Designing a minibinder for a Kiritimatiellales core-binding domain

The target was a core-binding (CB) domain-containing protein from Kiritimatiellales.

Target sequence: MAKEHVKRKMSGKEQVFWGKYAEKLAKYGVSGRNAEWHVRRAQEFVYGLDGLKLNAVSSAYLDSYLDVLGRTPGFKVWQLRQVIYALRILFLEMTELDWPAAYDWKKGSGRLIRHFGIQLPWQAVF

Starting minibinder: MAALAAFGGGLSPAERRLLRRQRREMMRYLRRRKGASEEAVEEFENELMTMEPEELLSAFRYFEAKQQ

In silico complex, binder last:
């Protein structure tokens, strides 16, 4: 399910879950291709939990997940931002957990500096 | 606006329209520039769509300054 053909292998329960996630994306103004990317990023996280229930995930687990992605060769700044945006919605809207409301989702800026350097990549475009 | 670039939202409809226009102007410039590959265009568009509003405004100011 967590691969590029994820929609072809989903059970009925999974279809309901991801359908609900997609509906929540609209609440945040996320649609079209950006919504497809949000779903993909959230699925990569959820299906990588290896038996750990989503409602049992700690903020420390999430910190570690994002740190690993930030160290992954070839993983771009905008991709990490997509993951963070997708997981924020996932944790706020699809879990019973309390810590996501207090989590510093803007830590991504610090991770981007630590893992990708200080370069402002858009300056090179102009 | 195709998506919220910032955590938590809080942008007015007018602010969202402004950011969308700024992204469109920067993308129009990039697409018209000779030598820009389809991959580079797509990557920059993804960068713009994921920027925080403050960063997008900074990028746009830099862009405008370069047009003078």
């Amino acid at each position: 399910m967590a691969k590029e053909h994820v929609k072809r292998k989903m059970s009925g329960k999974e279809q309901v879950f991801w359908g609900k996630y997609a509906e929540k994306l609209a609440k945040y103004g996320v649609s079209g291709r950006n919504a497809e990317w949000h779903v993909r990023r959230a699925q990569e996280f959820v299906y990588g939990l290896d038996g750990l229930k989503l409602n049992a995930v700690s903020s420390a687990y999430l910190d570690s997940y994002l740190d690993v992605l930030g160290r992954t060769p070839g993983f771009k700044v905008w991709q990490l931002r997509q993951v963070i945006y997708a997981l924020r919605i996932l944790f706020l809207e699809m879990t019973e957990l309390d810590w996501p409301a207090a989590y510093d989702w803007k830590k991504g800026s610090g991770r981007l500096i630590r893992h990708f350097g200080i370069q402002l990549p858009w300056q090179a475009v102009f | 606006m195709a998506a919220l670039a910032a955590f938590g939202g809080g942008l007015s409809p007018a602010e969202r329209r402004l950011l969308r226009r700024q992204r469109r102007e920067m993308m129009r410039y990039l697409r018209r520039r000779k030598g820009a590959s389809e991959e580079a265009v797509e990557e920059f568009e993804n960068e713009l769509m994921t920027m925080e509003p403050e960063e997008l405004l900074s990028a746009f100011r830099y862009f405008e300054a370069k047009q003078q």

Every structure and binding outcome here comes from computation rather than experiment.

The first design made the mutation A2→T in the binder's N-terminal loop. The starting binder could not be placed reliably on the target, so A2 had no known partners. Probably, the mutation left predicted binding just as tight. The placement stayed uncertain, and the starting sequence remained the incumbent, the best design so far.

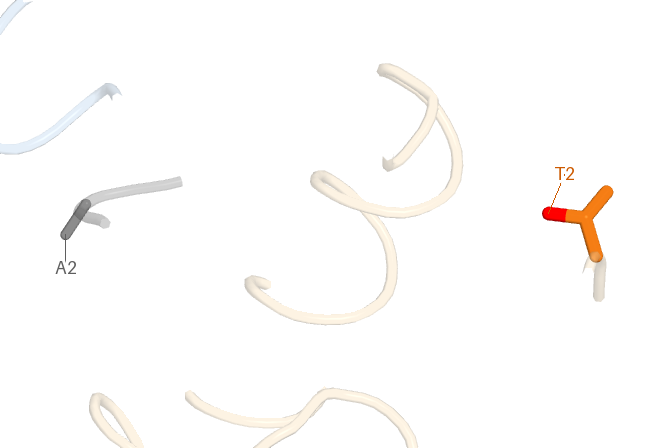
A2→T, with the old side chain gray and the new one orange; target residues would be blue, but none is close enough to draw. The close-ups each come from a single predicted structure, whose polar contacts are dashed; the discussion ignores those that don't recur across predictions.

Next came L4→F/F7→T in the same loop, adding an aromatic ring at one position and removing one at another. Neither old residue had dependable contacts. In the presence of the pair, predicted binding appeared unaffected. No clear binding mode emerged, the individual effects could not be separated, and neither mutation was kept.

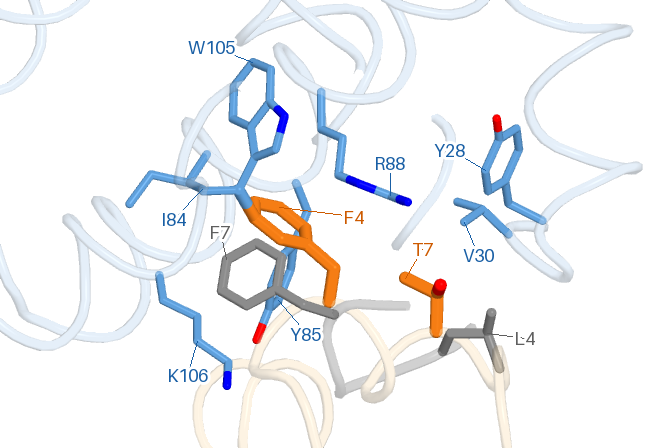
L4→F/F7→T, with the target's V30, Y85, R88 and W105.

E55→K reversed a charge in the binder's third helix, at a residue with no established partner. With this mutation, the modelled association seemed to deteriorate, and it was dropped. The acid may have been useful, but with both structures uncertain, no contact could explain the decline.

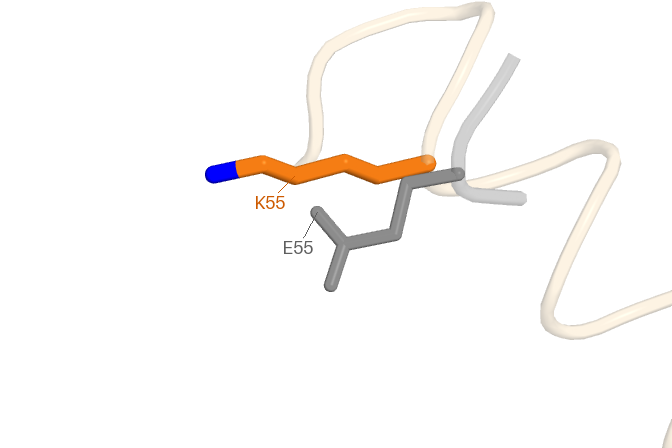
E55→K, with no target residue near enough to be drawn.

F63→Y added a hydroxyl to a third-helix ring whose contacts were also unresolved. The binder was predicted to hold the target about as tightly as before. It still had no settled position, and the incumbent stayed.

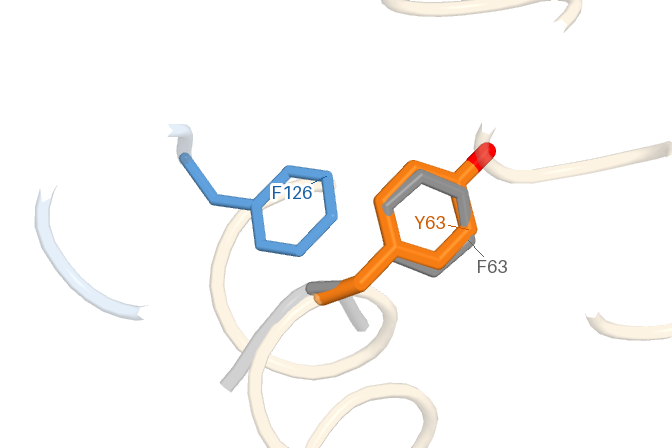
F63→Y beside the target's F126.

A3→V put a branched side chain in the N-terminal loop, replacing an alanine with no assignable contacts. Computed binding appeared unchanged. The extra bulk did nothing to define an interface and was not carried forward.

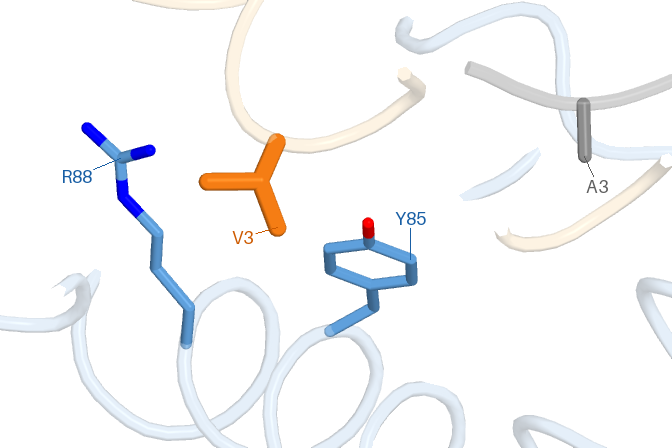
A3→V, with the target's Y85 and R88.

G9→E/N46→Q added an acid to the N-terminal loop and lengthened an amide in the second helix. Neither original residue had a known partner. With these mutations, the predicted association seemed to improve, and the design became the incumbent.

The binder now had a credible position on the target. Its E9 formed a salt bridge with the target's R88, while its Q46 lay against the target's W37 and W78 and hydrogen-bonded to Q82. An acid complements arginine, and glutamine's extra carbon may help it reach past the tryptophans to a polar partner. Because the mutations arrived together, neither could claim the credit alone.

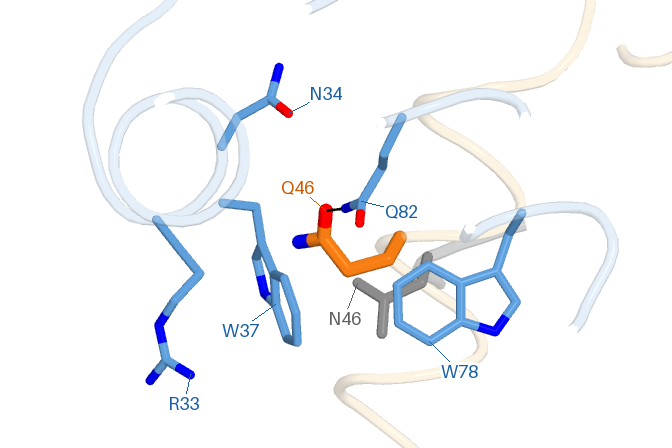
N46→Q, with the target's W37, W78 and Q82.

E55→G removed a third-helix side chain that, in the new incumbent, formed a salt bridge with the target's R81. Probably, this left the modelled binding less tight, and E55 was retained. The variant could no longer be placed with confidence. Glycine can loosen a helix, but since lysine had also done poorly here, loss of the negative charge was the simplest shared explanation.

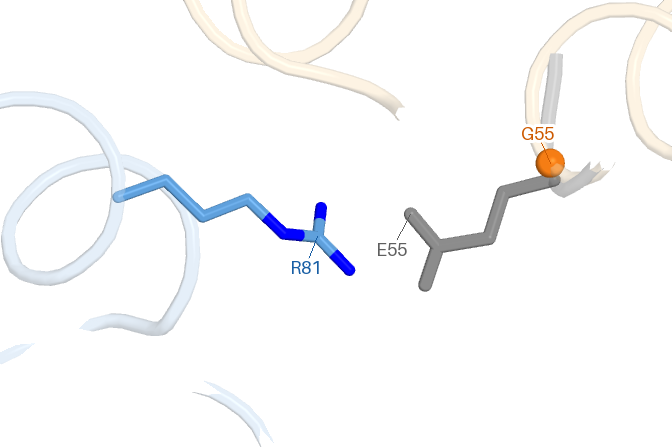
E55→G near the target's R81.

L4→F was then tried alone, at a loop leucine that touched the target's R88. In its presence, predicted binding appeared enhanced, and this design took over as the incumbent.

The new ring kept R88 and also reached the target's Y85, W105 and K106. The binder's M1, A2 and F7 picked up contacts with the target's A101, K106 and N34, respectively. A broad, flat side chain probably suited this patch of aromatic rings and long basic side chains. The same mutation had shown no benefit alongside F7→T in the starting binder, so its context apparently mattered.

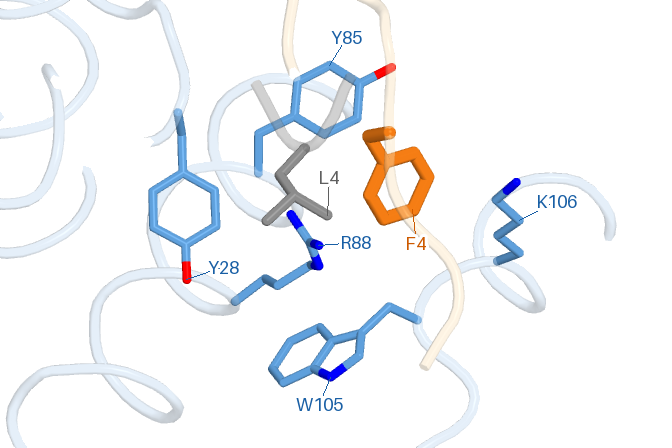
L4→F among the target's Y85, R88, W105 and K106.

M26→L altered a first-helix residue that rested against the target's C-terminal F126. With leucine there, the computed association seemed to deteriorate sharply, and the mutation was rejected. The binder's placement became unreliable. Both side chains are hydrophobic, so methionine's longer, unbranched and more flexible shape may have been what mattered.

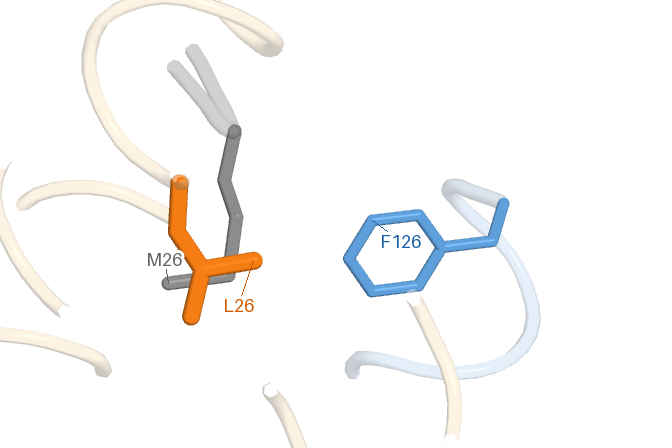
M26→L beside the target's F126.

M49→F put a ring in the second helix, where methionine touched the target's N34. The binder was predicted to bind much less tightly, so M49 stayed.

F49 kept N34 and added the target's V30, and the binder's L30 gained the target's V125. However, the binder's M1 and A2 lost their contacts, and the backbone of its A3 lost a hydrogen bond to the target's K106. The rigid ring may have shifted the binder, gaining local contact at a cost to the wider fit.

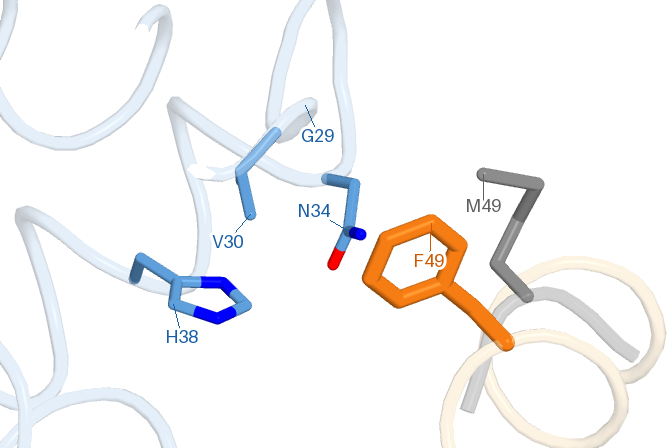
M49→F, with the target's V30, N34 and H38.

F4→L/E47→D restored the loop leucine and shortened a second-helix acid. F4 had been nestled among the target's Y85, R88, W105 and K106, and E47 had leaned on its W78. In the presence of both mutations, modelled binding appeared greatly diminished, and they were discarded. No dependable arrangement remained. Undoing the earlier gain at position 4 probably contributed, though the shorter acid may have hurt too.

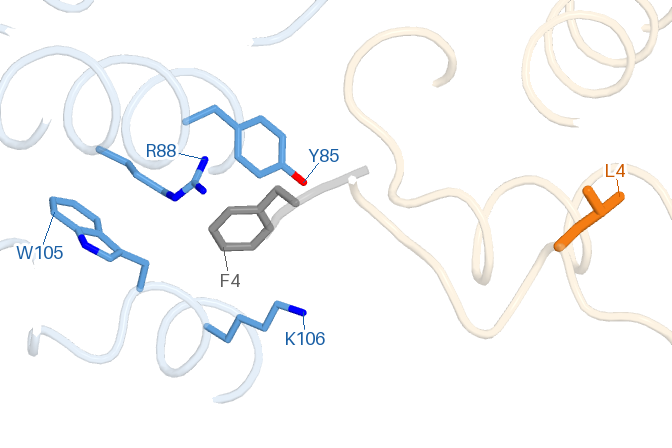
F4→L, with the target's Y85, R88, W105 and K106.

F44→M/A59→W changed the second and third helices together. F44 had contacted the target's W122, V125 and F126, and A59 had also touched W122. With this pair, the predicted association seemed far weaker, and the incumbent stood. The docking became uncertain. Losing one ring could have left a gap, and adding a larger one could have crowded W122, but the design did not distinguish these possibilities.

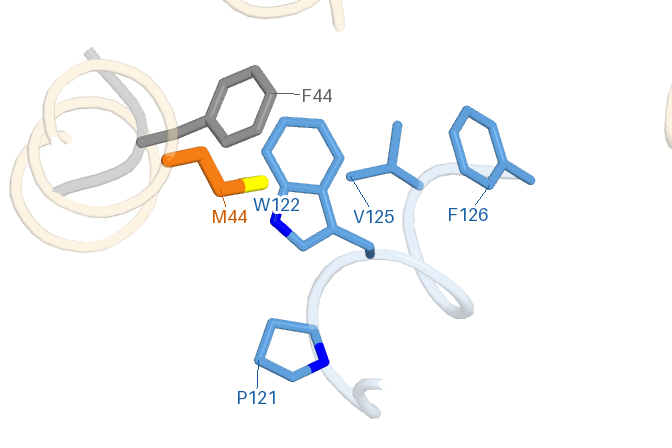
F44→M, with the target's W122, V125 and F126.

F7→Y added a hydroxyl to a loop phenylalanine that touched the target's V30, N34, H38 and Y85. Probably, this left the binder binding much more tightly in the model, and it became the incumbent.

Y7 gave up N34, kept the other neighbours and hydrogen-bonded to H38. The surrounding loop adjusted as well: F4 reached the target's I84, and E9 gained a hydrogen bond to its Y85. The binder's A3 now rested on the target's K106 without the backbone hydrogen bond, while M1 and A2 lost their contacts. Tyrosine likely suited the site because it preserved the ring while giving the histidine a polar partner.

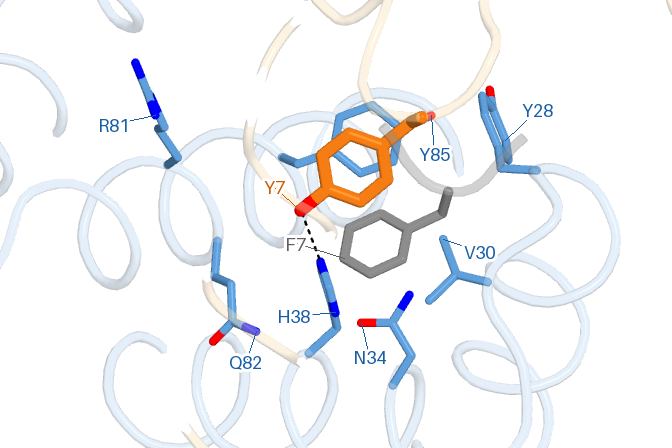
F7→Y, with the target's V30, N34, H38 and Y85.

Y7→F/E43→V removed that hydroxyl, which had bonded to the target's H38, and replaced a second-helix glutamate lying along the target's W37 and W78. Predicted binding appeared much reduced, and the pair was not kept. The binder lost its well-defined position. This agreed with the value of Y7, although valine, which is short and less comfortable in a helix, could have added to the damage.

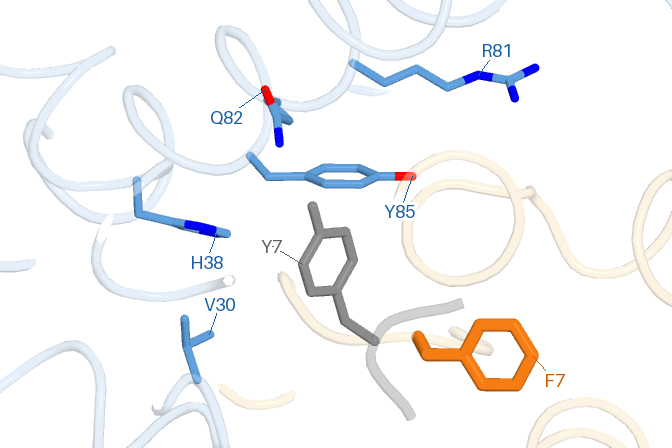
Y7→F, with the target's V30, H38 and Y85.

F44→D put an acid in place of the second-helix ring that met the target's W122, V125 and F126. With it, the modelled association seemed to deteriorate badly, so F44 stayed.

D44 only grazed W122 and V125. New salt bridges joined the binder's E43 to the target's K76 and its E52 to the target's K106, and E52 also hydrogen-bonded to Y85. Meanwhile, the loop contacts recently gained by A3, F4 and E9 disappeared. A small charged group was probably a poor match for this hydrophobic patch, and the new polar contacts did not compensate.

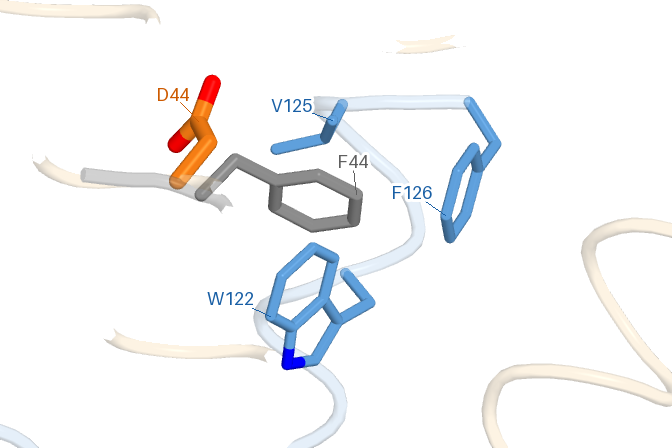
F44→D, with the target's W122, V125 and F126.

F4→E/A59→V made the loop position acidic and enlarged a third-helix alanine. F4 had sat against the target's I84, Y85, R88 and W105, and A59 against its W122. The computed binding was probably far less tight, and both mutations were dropped. The complex could not be modelled with confidence. Glutamate might pair with R88 but could hardly replace the ring's nonpolar surface, and valine may have been too bulky. Neither effect was isolated.

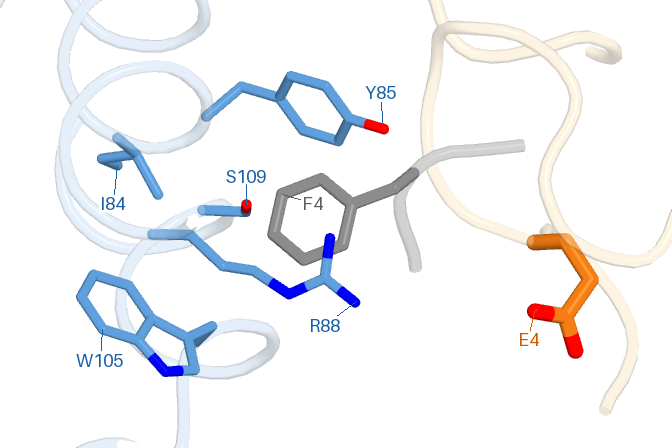
F4→E, with the target's I84, Y85, R88 and W105.

E9→G/Q46→S cut back two polar side chains. E9 had engaged the target's Y85 and R88, while Q46 had touched its W37 and W78 and hydrogen-bonded to Q82. In the presence of these mutations, predicted binding appeared severely diminished, and the incumbent was retained. The variant had no trustworthy placement. Glycine and serine were presumably too short to make those interactions, which again supported the pair without ranking its members.

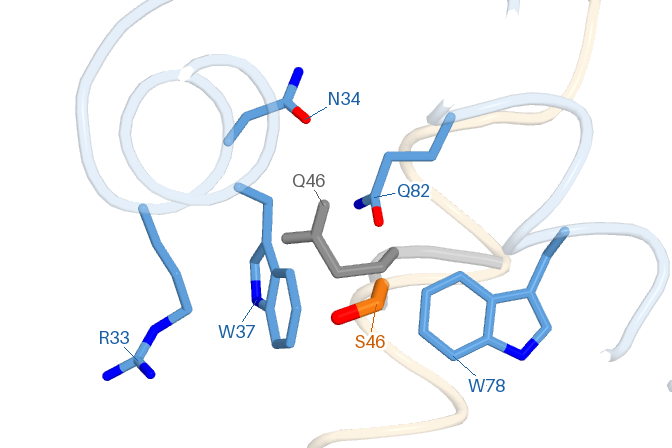
Q46→S, with the target's W37, W78 and Q82.

S58→V changed a third-helix serine that touched the target's W122. With valine, the predicted association seemed to hold. V58 touched the same tryptophan, suggesting that the contact did not depend on the hydroxyl. With no clear gain, S58 stayed.

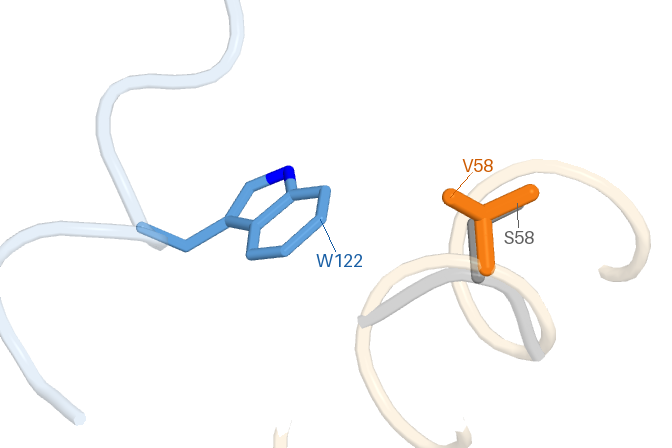
S58→V beside the target's W122.

F63→V shrank a third-helix residue that rested on the target's F126. Probably, this left modelled binding less tight, and it was not adopted.

V63 touched both W122 and F126. The binder's L30 and R33 also gained the target's F126, and its F4 gained K106. In exchange, the binder's M26, E43 and F44 lost the target's F126, W37 and V125, respectively. The ring may have helped organize the neighbouring side chains. That would fit the earlier tolerance of tyrosine, although that comparison involved a binder with no settled position.

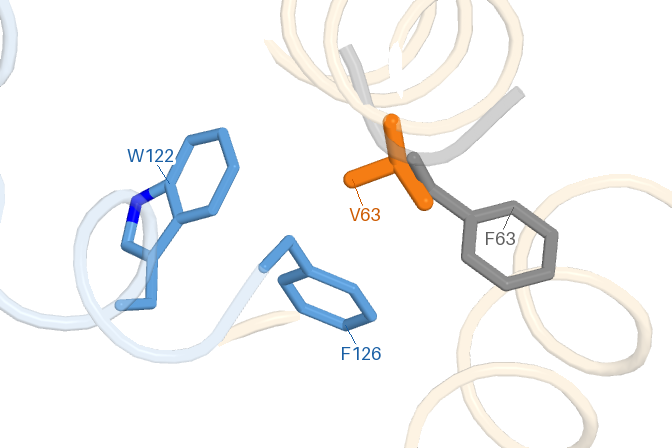
F63→V, with the target's W122 and F126.

The best design overall was the one produced by F7→Y, carrying L4→F/F7→Y/G9→E/N46→Q. It was predicted to bind far better than the starting sequence, and its interface was modelled with confidence.

Best design: MAAFAAYGEGLSPAERRLLRRQRREMMRYLRRRKGASEEAVEEFEQELMTMEPEELLSAFRYFEAKQQ

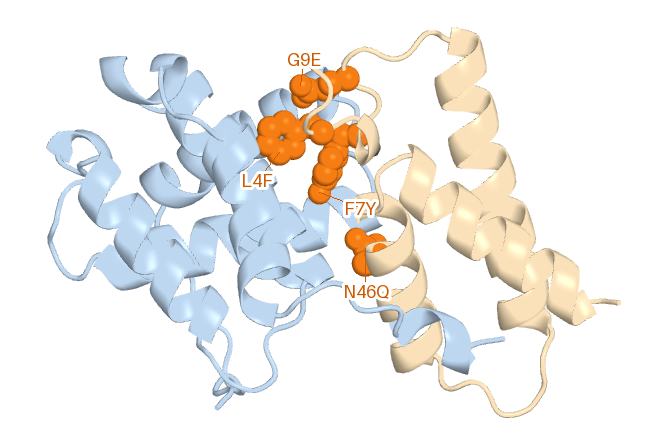
The whole complex, with the target pale blue, the binder pale orange and the side chains that differ from the start as orange spheres.

For this target, the predictions favored a binder with aromatic residues in its N-terminal loop: phenylalanine at position 4 against the target's I84, Y85, R88 and W105, and tyrosine at 7 to hydrogen-bond with the target's H38. They also favored an acid at binder position 55 facing the target's R81. Glutamate at 9, for the target's R88 and Y85, and glutamine at 46, for its W37, W78 and Q82, were supported as a pair.

Around the target's W122, V125 and F126, the predictions favored hydrophobic side chains of particular shapes: methionine at binder position 26 and rings at 44 and 63. Position 58 accepted serine or valine, while larger residues at 59 appeared only in unfavorable pairs, leaving alanine the cautious choice. The changes to avoid were an acid at 44, leucine at 26, valine at 63, phenylalanine in place of the flexible methionine at 49, and loss of the negative charge at 55.